# Side-chain changes in an antibody Fv against a DUF6894 protein

Our target is a DUF6894 domain-containing protein from Methylobacterium. The site we are looking at brings together one face of a helix, part of a strand, and a loop rich in aspartates.

Here is the target sequence: MPRYFFDIQDGIDVRDDQGIELPDMIAVRAEAHRALAELVSHQSQRGGAVQIRADVRDGEGERVLTATLLIVSEFLDEGRDGPGGH

And here is the starting binder, an antibody Fv: VH: EVQLLESGGGLVQPGGSLRLSCAASGFDILLDTLSWVRQAPGKGLEWVSSIRVLFDATYYADSVKGRFTISRDNSKNTLYLQMNSLRAEDTAVYYCARLAYQEERGELGEPVWGQGTTVTVSS VL: QAVLTQPASLSASPGASASLTCTLRSGINVGDYNIYWYQQKPGSPPQYLLRYKSDSDKQQGSGVPSRFSGSKDASANAGILLISGLQSEDEADYYCMIRLSDPYVFGGGTKLTVL

This is the structural model for those sequences.
């Protein structure tokens, strides 16, 4: 079973030196999506934008997939005073 | 300061069970590979189990397969080792560790060991 | 045959050098692996010393004195930990480790005595 290496960029870059065995590229993409979703749900920072990328390498060191998850959120401002100032 | 702190060791009879915990601080375990390593009295270091946290990929030494289960709770930044069907030869100090250097993290990626927790299996 | 073999003991005099070997099993080429070294004093957990793959790919642990260094002997298929200028506090057990597909293997350890 081929081995794939998932390098993660989530505020810091973490190189995968060990890899995991997966049967095909459909499984590789599914695992990349699952990992990105877990990283977002676990995230250690709060803010308006979250960007996480997985770069996947095969056993020969060739990049075979990149997957990026981007979430942008914004609190709506409901508190404002109108004390006659502009 | 990266720290690992083990707990849950104690005296147990053969056939019994224990759950060890390893609380991590100073880093998020999600992007890490963490391990349990044991040392029987007067003996060397023996790798027991590892987990690649993000992938929930688990690895076990042949001597513990089917009896021990490594797991994690990412919300508590904590690693566990469930030990079942304990035997006298499982008596050891159990260490939680990052065993390999993670170059991308610089100094924070260096190997680090906890202080250990003692498991004694005796009738 | 053990994956990693270390001599059980080694003695050396203060101020001298000690060369601790970690021999890989036939079929596992030392050139392909990072060799990790750990020091353990009685009653304490192991402490990381250094990692060595090659002169251009090595890392000294934080706070580890420069008198500790790593190398390899390709003809002996061994990793080497060199401790120069031996001090009494260097008396300890020393373990080597490599990462394989089952991901970690330790040597049996060497007890270094400084006499």
């Amino acid at each position: 079973m081929p081995r794939y290496f998932f390098d993660i960029q989530d505020g810091i870059d973490v190189r995968d030196d060990q890899g995991i065995e997966l049967p095909d590229m459909i499984a590789v993409r599914a695992e990349a999506h699952r990992a990105l979703a877990e990283l977002v749900s676990h995230q250690s920072q709060r803010g308006g934008a979250v960007q996480i990328r997985a770069d996947v390498r095969d056993g020969e060191g060739e990049r075979v997939l990149t997957a990026t998850l981007l979430i942008v959120s914004e609190f709506l401002d409901e508190g404002r005073d109108g004390p006659g100032g502009h | 300061e990266v720290q690992l702190l083990e707990s849950g060791g104690g005296l147990v009879q053969p056939g019994g069970s224990l759950r060890l915990s390893c609380a991590a601080s100073g880093f998020d375990i999600l992007l890490d590979t963490l391990s349990w390593v044991r040392q029987a009295p007067g003996k060397g270091l023996e790798w027991v189990s590892s987990i690649r946290v993000l992938f929930d990929a688990t690895y076990y030494a042949d001597s513990v397969k089917g009896r021990f289960t490594i797991s994690r709770d990412n919300s508590k930044n904590t690693l566990y080792l469930q030990m079942n069907s304990l035997r006298a030869e499982d008596t050891a100090v159990y260490y939680c560790a990052r065993l390999a250097y993670q170059e991308e993290r610089g100094e924070l990626g260096e190997p680090v060991w906890g202080q250990g927790t003692t498991v004694t299996v005796s009738s | 045959q053990a994956v990693l073999t270390q001599p059980a003991s080694l003695s050396a005099s203060p101020g001298a050098s000690a060369s601790l070997t970690c021999t890989l099993r036939s079929g596992i080429n030392v050139g392909d692996y990072n060799i990790y070294w750990y020091q353990q004093k009685p009653g304490s957990p192991p402490q990381y010393l250094l990692r060595y793959k090659s002169d251009s790919d090595k890392q000294q642990g934080s706070g580890v004195p420069s008198r500790f260094s790593g190398s390899k002997d390709a003809s002996a298929n061994a990793g080497i930990l060199l401790i120069s200028g031996l001090q009494s506090e260097d008396e300890a057990d020393y373990y080597c480790m490599i990462r394989l597909s089952d991901p970690y293997v330790f040597g049996g350890g060497t007890k270094l005595t400084v006499l």

Every structure and binding effect we discuss is computed, and none is measured. Binder residues carry H: for the heavy chain or L: for the light chain, numbered sequentially along each, and target residues have no prefix. At each step we compare a variant with the best design so far, which we call the reference.

## Step 1: H:p.Leu54Trp

We begin in CDR-H2, where H:Leu54 rests against Ile8, Ala35 and Leu39, and its backbone hydrogen-bonds to Arg34. Here tryptophan is examined, and predicted binding is diminished by it. The variant cannot be placed reliably, so we can only infer that the indole is too bulky for this hydrophobic patch.

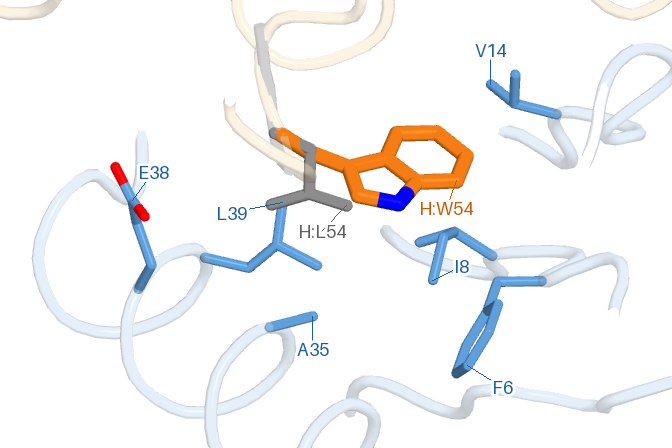
H:p.Leu54Trp is laid onto the earlier pose near Ile8, Ala35 and Leu39, with the old side chain gray, the new one orange and target residues blue. Each close-up shows one of several predicted models, with close polar atoms joined by dashes; only those that persist from model to model count as bonds in the text.

## Step 2: H:p.Asp28Asn

In CDR-H1, H:Asp28 lies against His42 and hydrogen-bonds to it. Following the change to asparagine, predicted affinity is maintained. The amide only grazes His42, which suggests that neither the charge nor that hydrogen bond contributes much. The reference keeps aspartate.

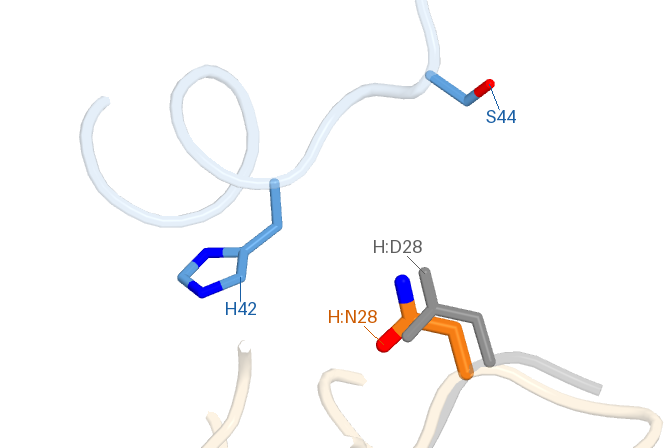
H:p.Asp28Asn is shown with His42 and Ser44.

## Step 3: H:p.Phe55Met

H:Phe55, in CDR-H2, sits against Phe6, Ile20 and Glu31. The methionine substitution reduces computed affinity. No dependable binding geometry emerges, but a flexible thioether is plausibly a poor replacement for a flat aromatic ring, even though both are hydrophobic.

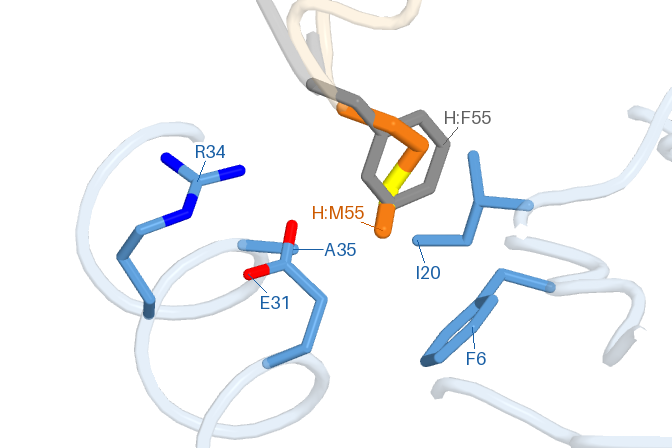
H:p.Phe55Met is shown with Phe6, Ile20 and Glu31.

## Step 4: H:p.Leu54Lys

Now lysine replaces H:Leu54, among Ile8, Ala35 and Leu39. In comparison to the reference, this binder shows a loss of predicted affinity. Its contacts are uncertain, though the likely cost is bringing a charge into nonpolar surroundings.

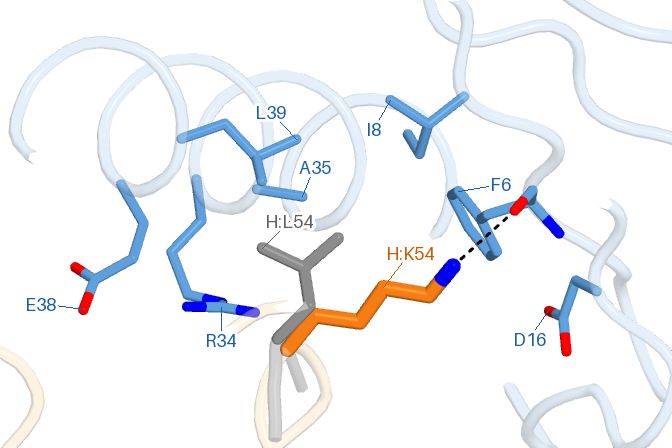
H:p.Leu54Lys appears among Ile8, Ala35, Glu38 and Leu39.

## Step 5: H:p.Leu54Ile

What about isoleucine, an isomer of leucine, against those same three residues? Computed against the reference, the outcome is negative for binding. We have no trustworthy pose, but since size and hydrophobicity hardly differ, the position of the branch probably matters. The starting design is still our reference.

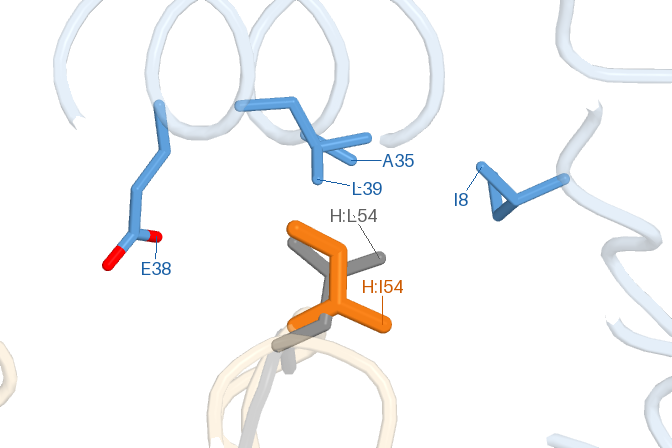
H:p.Leu54Ile appears with Ile8, Ala35, Glu38 and Leu39.

## Step 6: H:p.Leu30Ile

H:Leu30, in CDR-H1, leans on the helix at Glu38, Leu39 and His42. Here isoleucine is examined, and predicted binding is enhanced by it.

The new residue touches the same three partners, while H:Arg52 loses its contact with Gln18. The contacts do not explain the gain, although branching nearer the backbone may fit this surface better. We carry H:Ile30 forward.

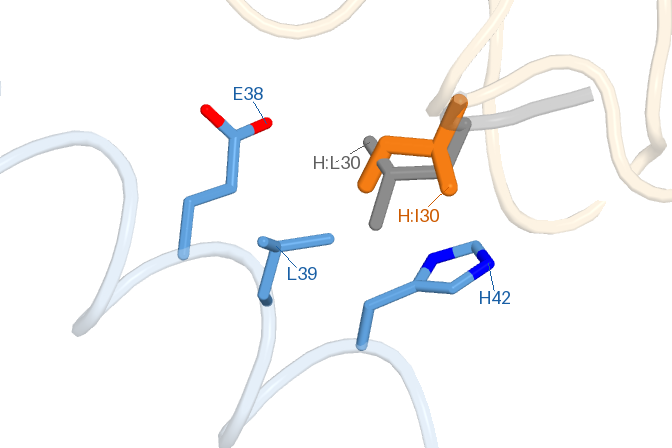
H:p.Leu30Ile is drawn beside Glu38, Leu39 and His42.

## Step 7: H:p.Glu104Arg

We move to CDR-H3, where H:Glu104 lies along Asp13, Val14 and Arg15 and hydrogen-bonds to the Arg15 backbone. Following the change to arginine, predicted affinity increases.

The arginine itself only brushes Asp13 and Val14, but its neighbours engage. H:Gln102 meets Val14, and H:Arg105 settles against Asp13 with a hydrogen bond between their backbones. Meanwhile H:Leu54 loses contact with Glu38, H:Phe55 loses Ala35, and H:Tyr59 loses a hydrogen bond to the Gly19 backbone. Perhaps the charge reversal lets CDR-H3 sit better along the acidic loop. This variant becomes the reference.

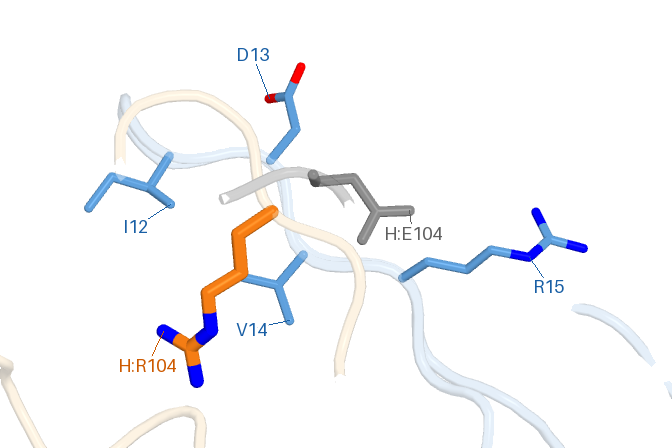
H:p.Glu104Arg is drawn with Ile12, Asp13, Val14 and Arg15.

## Step 8: H:p.Ile30Tyr

Back at the helix, H:Ile30 contacts Glu38, Leu39 and His42. The tyrosine substitution reduces modelled affinity. The ring keeps Leu39 and His42 but gives up Glu38, and H:Asp28 loses both its packing and its hydrogen bond with His42. The larger side chain probably disturbs how CDR-H1 is seated, and isoleucine stays.

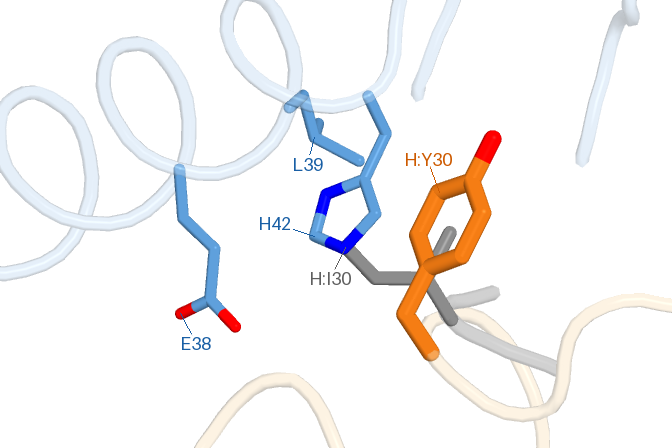
H:p.Ile30Tyr is shown beside Glu38, Leu39 and His42.

## Step 9: H:p.Arg105Asp

In CDR-H3, H:Arg105 rests against Asp13, making a salt bridge as well as the backbone hydrogen bond. In comparison to the reference, the binder carrying aspartate here shows a gain in predicted affinity.

The backbone bond survives, but the salt bridge gives way to two neighbouring negative charges. We would ordinarily expect a penalty, so these contacts leave the gain unexplained. We carry H:Asp105 forward.

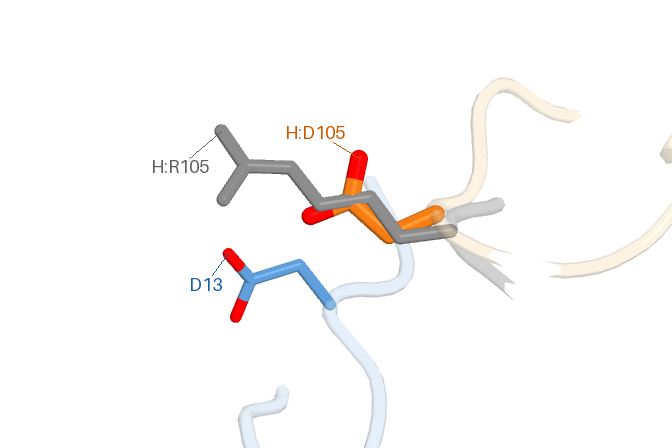
H:p.Arg105Asp is shown with Asp13.

## Step 10: H:p.Asp105Gly

H:Asp105 has that backbone bond to Asp13, with the two carboxylates close together, and glycine now removes its side chain. Computed against the reference, the outcome is flat for binding. Glycine makes only slight contact with Asp13, so relief from repulsion may offset the lost hydrogen bond. Aspartate stays.

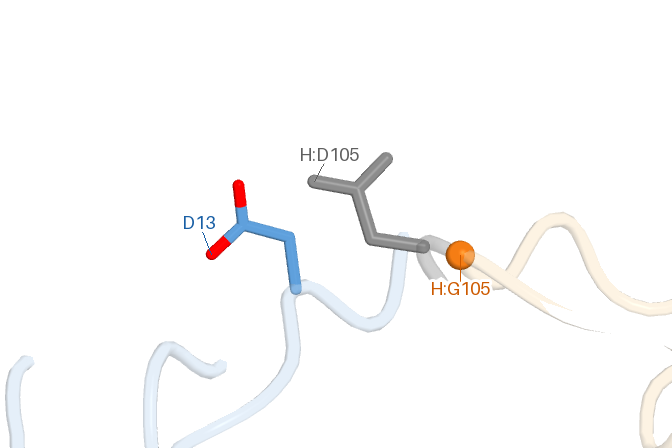
H:p.Asp105Gly appears beside Asp13.

## Step 11: H:p.Ile30Tyr

With H:Asp105 in place, H:Ile30 still touches Glu38, Leu39 and His42. Tyrosine is examined in this background, and predicted binding is diminished by it. As before, it keeps Leu39 and His42, loses Glu38, and costs H:Asp28 its hold on His42. The mismatch seems to be local to CDR-H1.

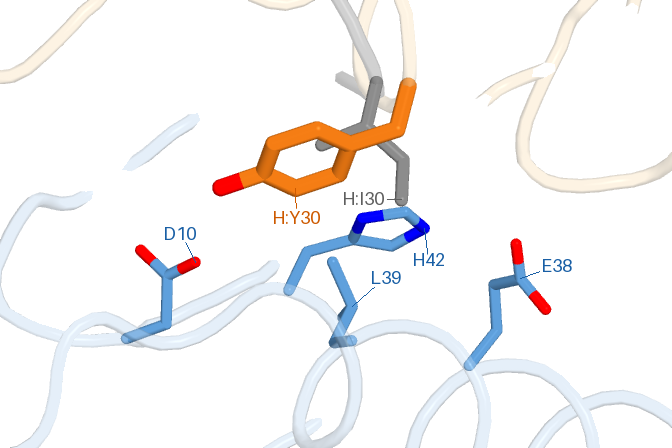
H:p.Ile30Tyr appears with Asp10, Glu38, Leu39 and His42.

## Step 12: H:p.Phe55Lys

Recall that H:Phe55 touches an acidic residue, Glu31, along with Phe6 and Ile20. Following the change to lysine, predicted affinity decreases sharply. The complex has no reliable arrangement, but any attraction to Glu31 presumably falls well short of replacing the ring's nonpolar packing.

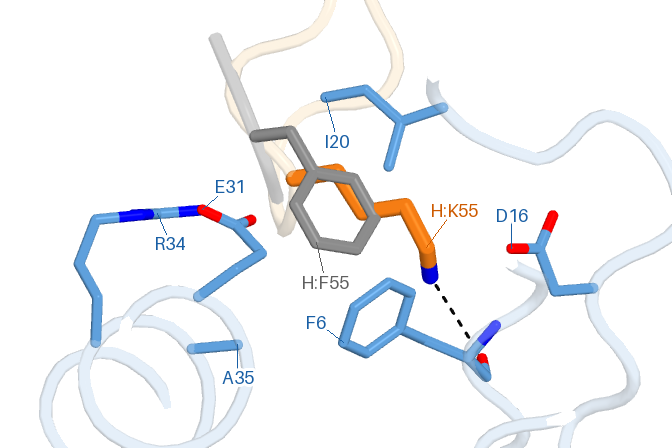
H:p.Phe55Lys is drawn among Phe6, Asp16, Ile20 and Glu31.

## Step 13: H:p.Tyr59Arg

H:Tyr59, in CDR-H2, just skims Gln18. The arginine substitution reduces computed affinity. Its positive charge lands near the target's Arg3, making repulsion the likely reason. Notice that a position with little contact can still constrain the design. We keep tyrosine.

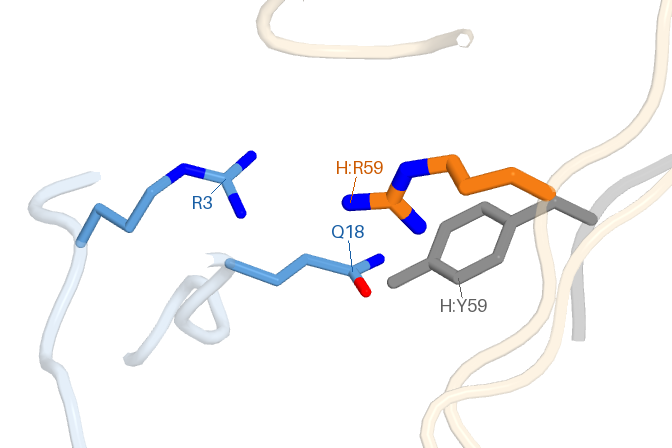
H:p.Tyr59Arg is drawn with Arg3 and Gln18.

## Step 14: H:p.Arg52Lys and H:p.Ala100His

Here two changes come together. Lysine replaces H:Arg52 in CDR-H2, which forms a salt bridge with Asp16 and hydrogen-bonds to the Gly19 backbone. Histidine replaces H:Ala100 in CDR-H3, which has no consistent contact with the target. In comparison to the reference, the binder carrying both shows a gain in predicted affinity.

H:Lys52 keeps the salt bridge and trades the hydrogen bond for packing against Gly19 and Ile20, while H:His100 lightly touches Asp17 and Gln18. In CDR-L3, L:Arg99 gains a salt bridge to Asp17 and leaves Gln18, and H:Gln102 in CDR-H3 leaves Val14. The pair may fit the acidic loop better, but we cannot credit either change alone. Both go forward.

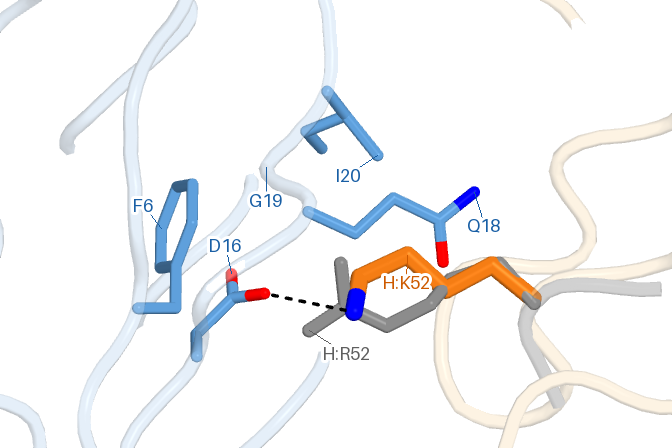
H:p.Arg52Lys is shown with Asp16, Gln18, Gly19 and Ile20.

## Step 15: H:p.Leu54Lys

In this reference, H:Leu54 lies against Ala35, Glu38 and Leu39, with its backbone bonded to Arg34, and it is changed to lysine. The computed outcome is strongly negative for binding. No convincing pose results, and we infer that even with Glu38 nearby, this patch accommodates a charge poorly.

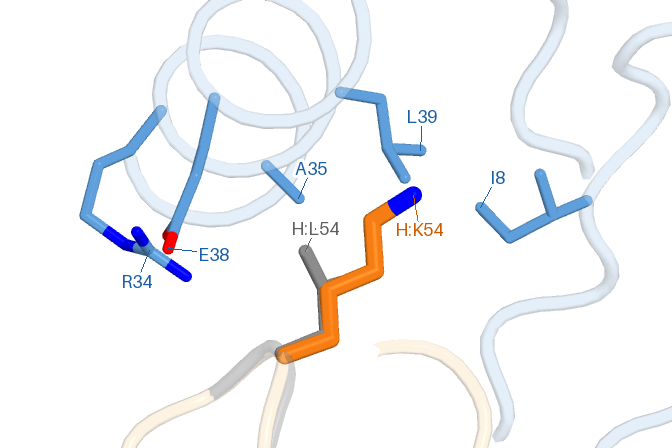
H:p.Leu54Lys is laid onto the earlier pose near Arg34, Ala35, Glu38 and Leu39.

## Step 16: H:p.Tyr59Gln

H:Tyr59 now makes glancing contact with Arg3, Gln18, Gly19 and Ile20. Here glutamine is examined, and predicted binding is essentially unaffected by it. Glutamine finds no lasting partner, which suggests that the ring is dispensable and that arginine's difficulty comes from its charge. The reference stands.

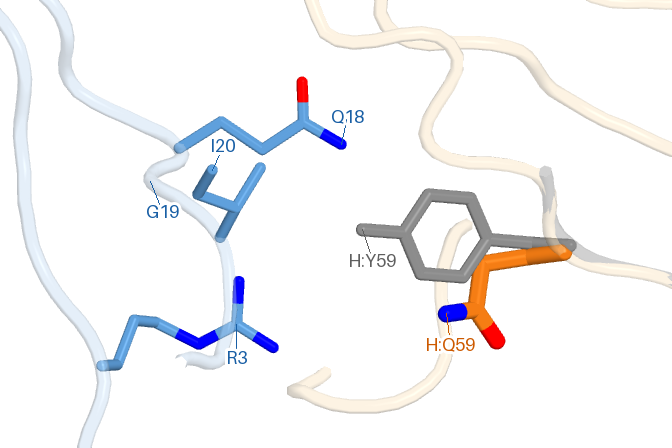
H:p.Tyr59Gln is shown with Arg3, Gln18, Gly19 and Ile20.

## The design and what the target asks of it

The best design overall carries H:p.Leu30Ile, H:p.Arg52Lys, H:p.Ala100His, H:p.Glu104Arg and H:p.Arg105Asp. It is predicted to bind far better than the start, and its interface is modelled with confidence.

Here is its sequence: VH: EVQLLESGGGLVQPGGSLRLSCAASGFDIILDTLSWVRQAPGKGLEWVSSIKVLFDATYYADSVKGRFTISRDNSKNTLYLQMNSLRAEDTAVYYCARLHYQERDGELGEPVWGQGTTVTVSS VL: QAVLTQPASLSASPGASASLTCTLRSGINVGDYNIYWYQQKPGSPPQYLLRYKSDSDKQQGSGVPSRFSGSKDASANAGILLISGLQSEDEADYYCMIRLSDPYVFGGGTKLTVL

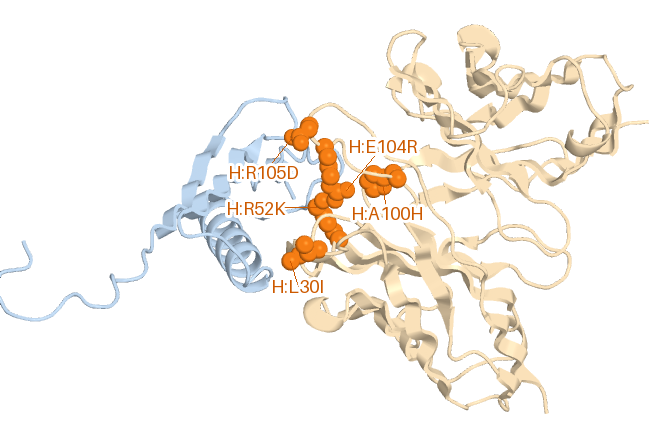
The whole complex shows the target in pale blue and the binder in pale orange, with side chains that differ from the start as orange spheres.

So what do the predictions favor? At the hydrophobic centre, they favor leucine at H:54, against Ala35 and Leu39, and phenylalanine at H:55, against Phe6 and Ile20. Every replacement tried at either position lowers predicted binding. Along the helix they favor isoleucine at H:30, while the framework residues H:Arg72 and H:Asn74, never varied here, provide polar partners for Glu38.

Along the acidic loop, they favor H:Lys52 together with H:His100, with Asp16 paired to that lysine and Asp17 to L:Arg99. They also favor H:Arg104, which ends up against Ile12 and Val14, and aspartate or glycine over arginine at H:105. The backbones of H:Glu103 and H:Asp105 bond to those of Arg15 and Asp13, so loop fit may matter as much as charge pairing.

There is some freedom at the edges, with asparagine tolerated at H:28 and glutamine at H:59. The predictions steer us away from tyrosine at H:30, from arginine at H:59 beside Arg3, and above all from lysine at H:54 or H:55.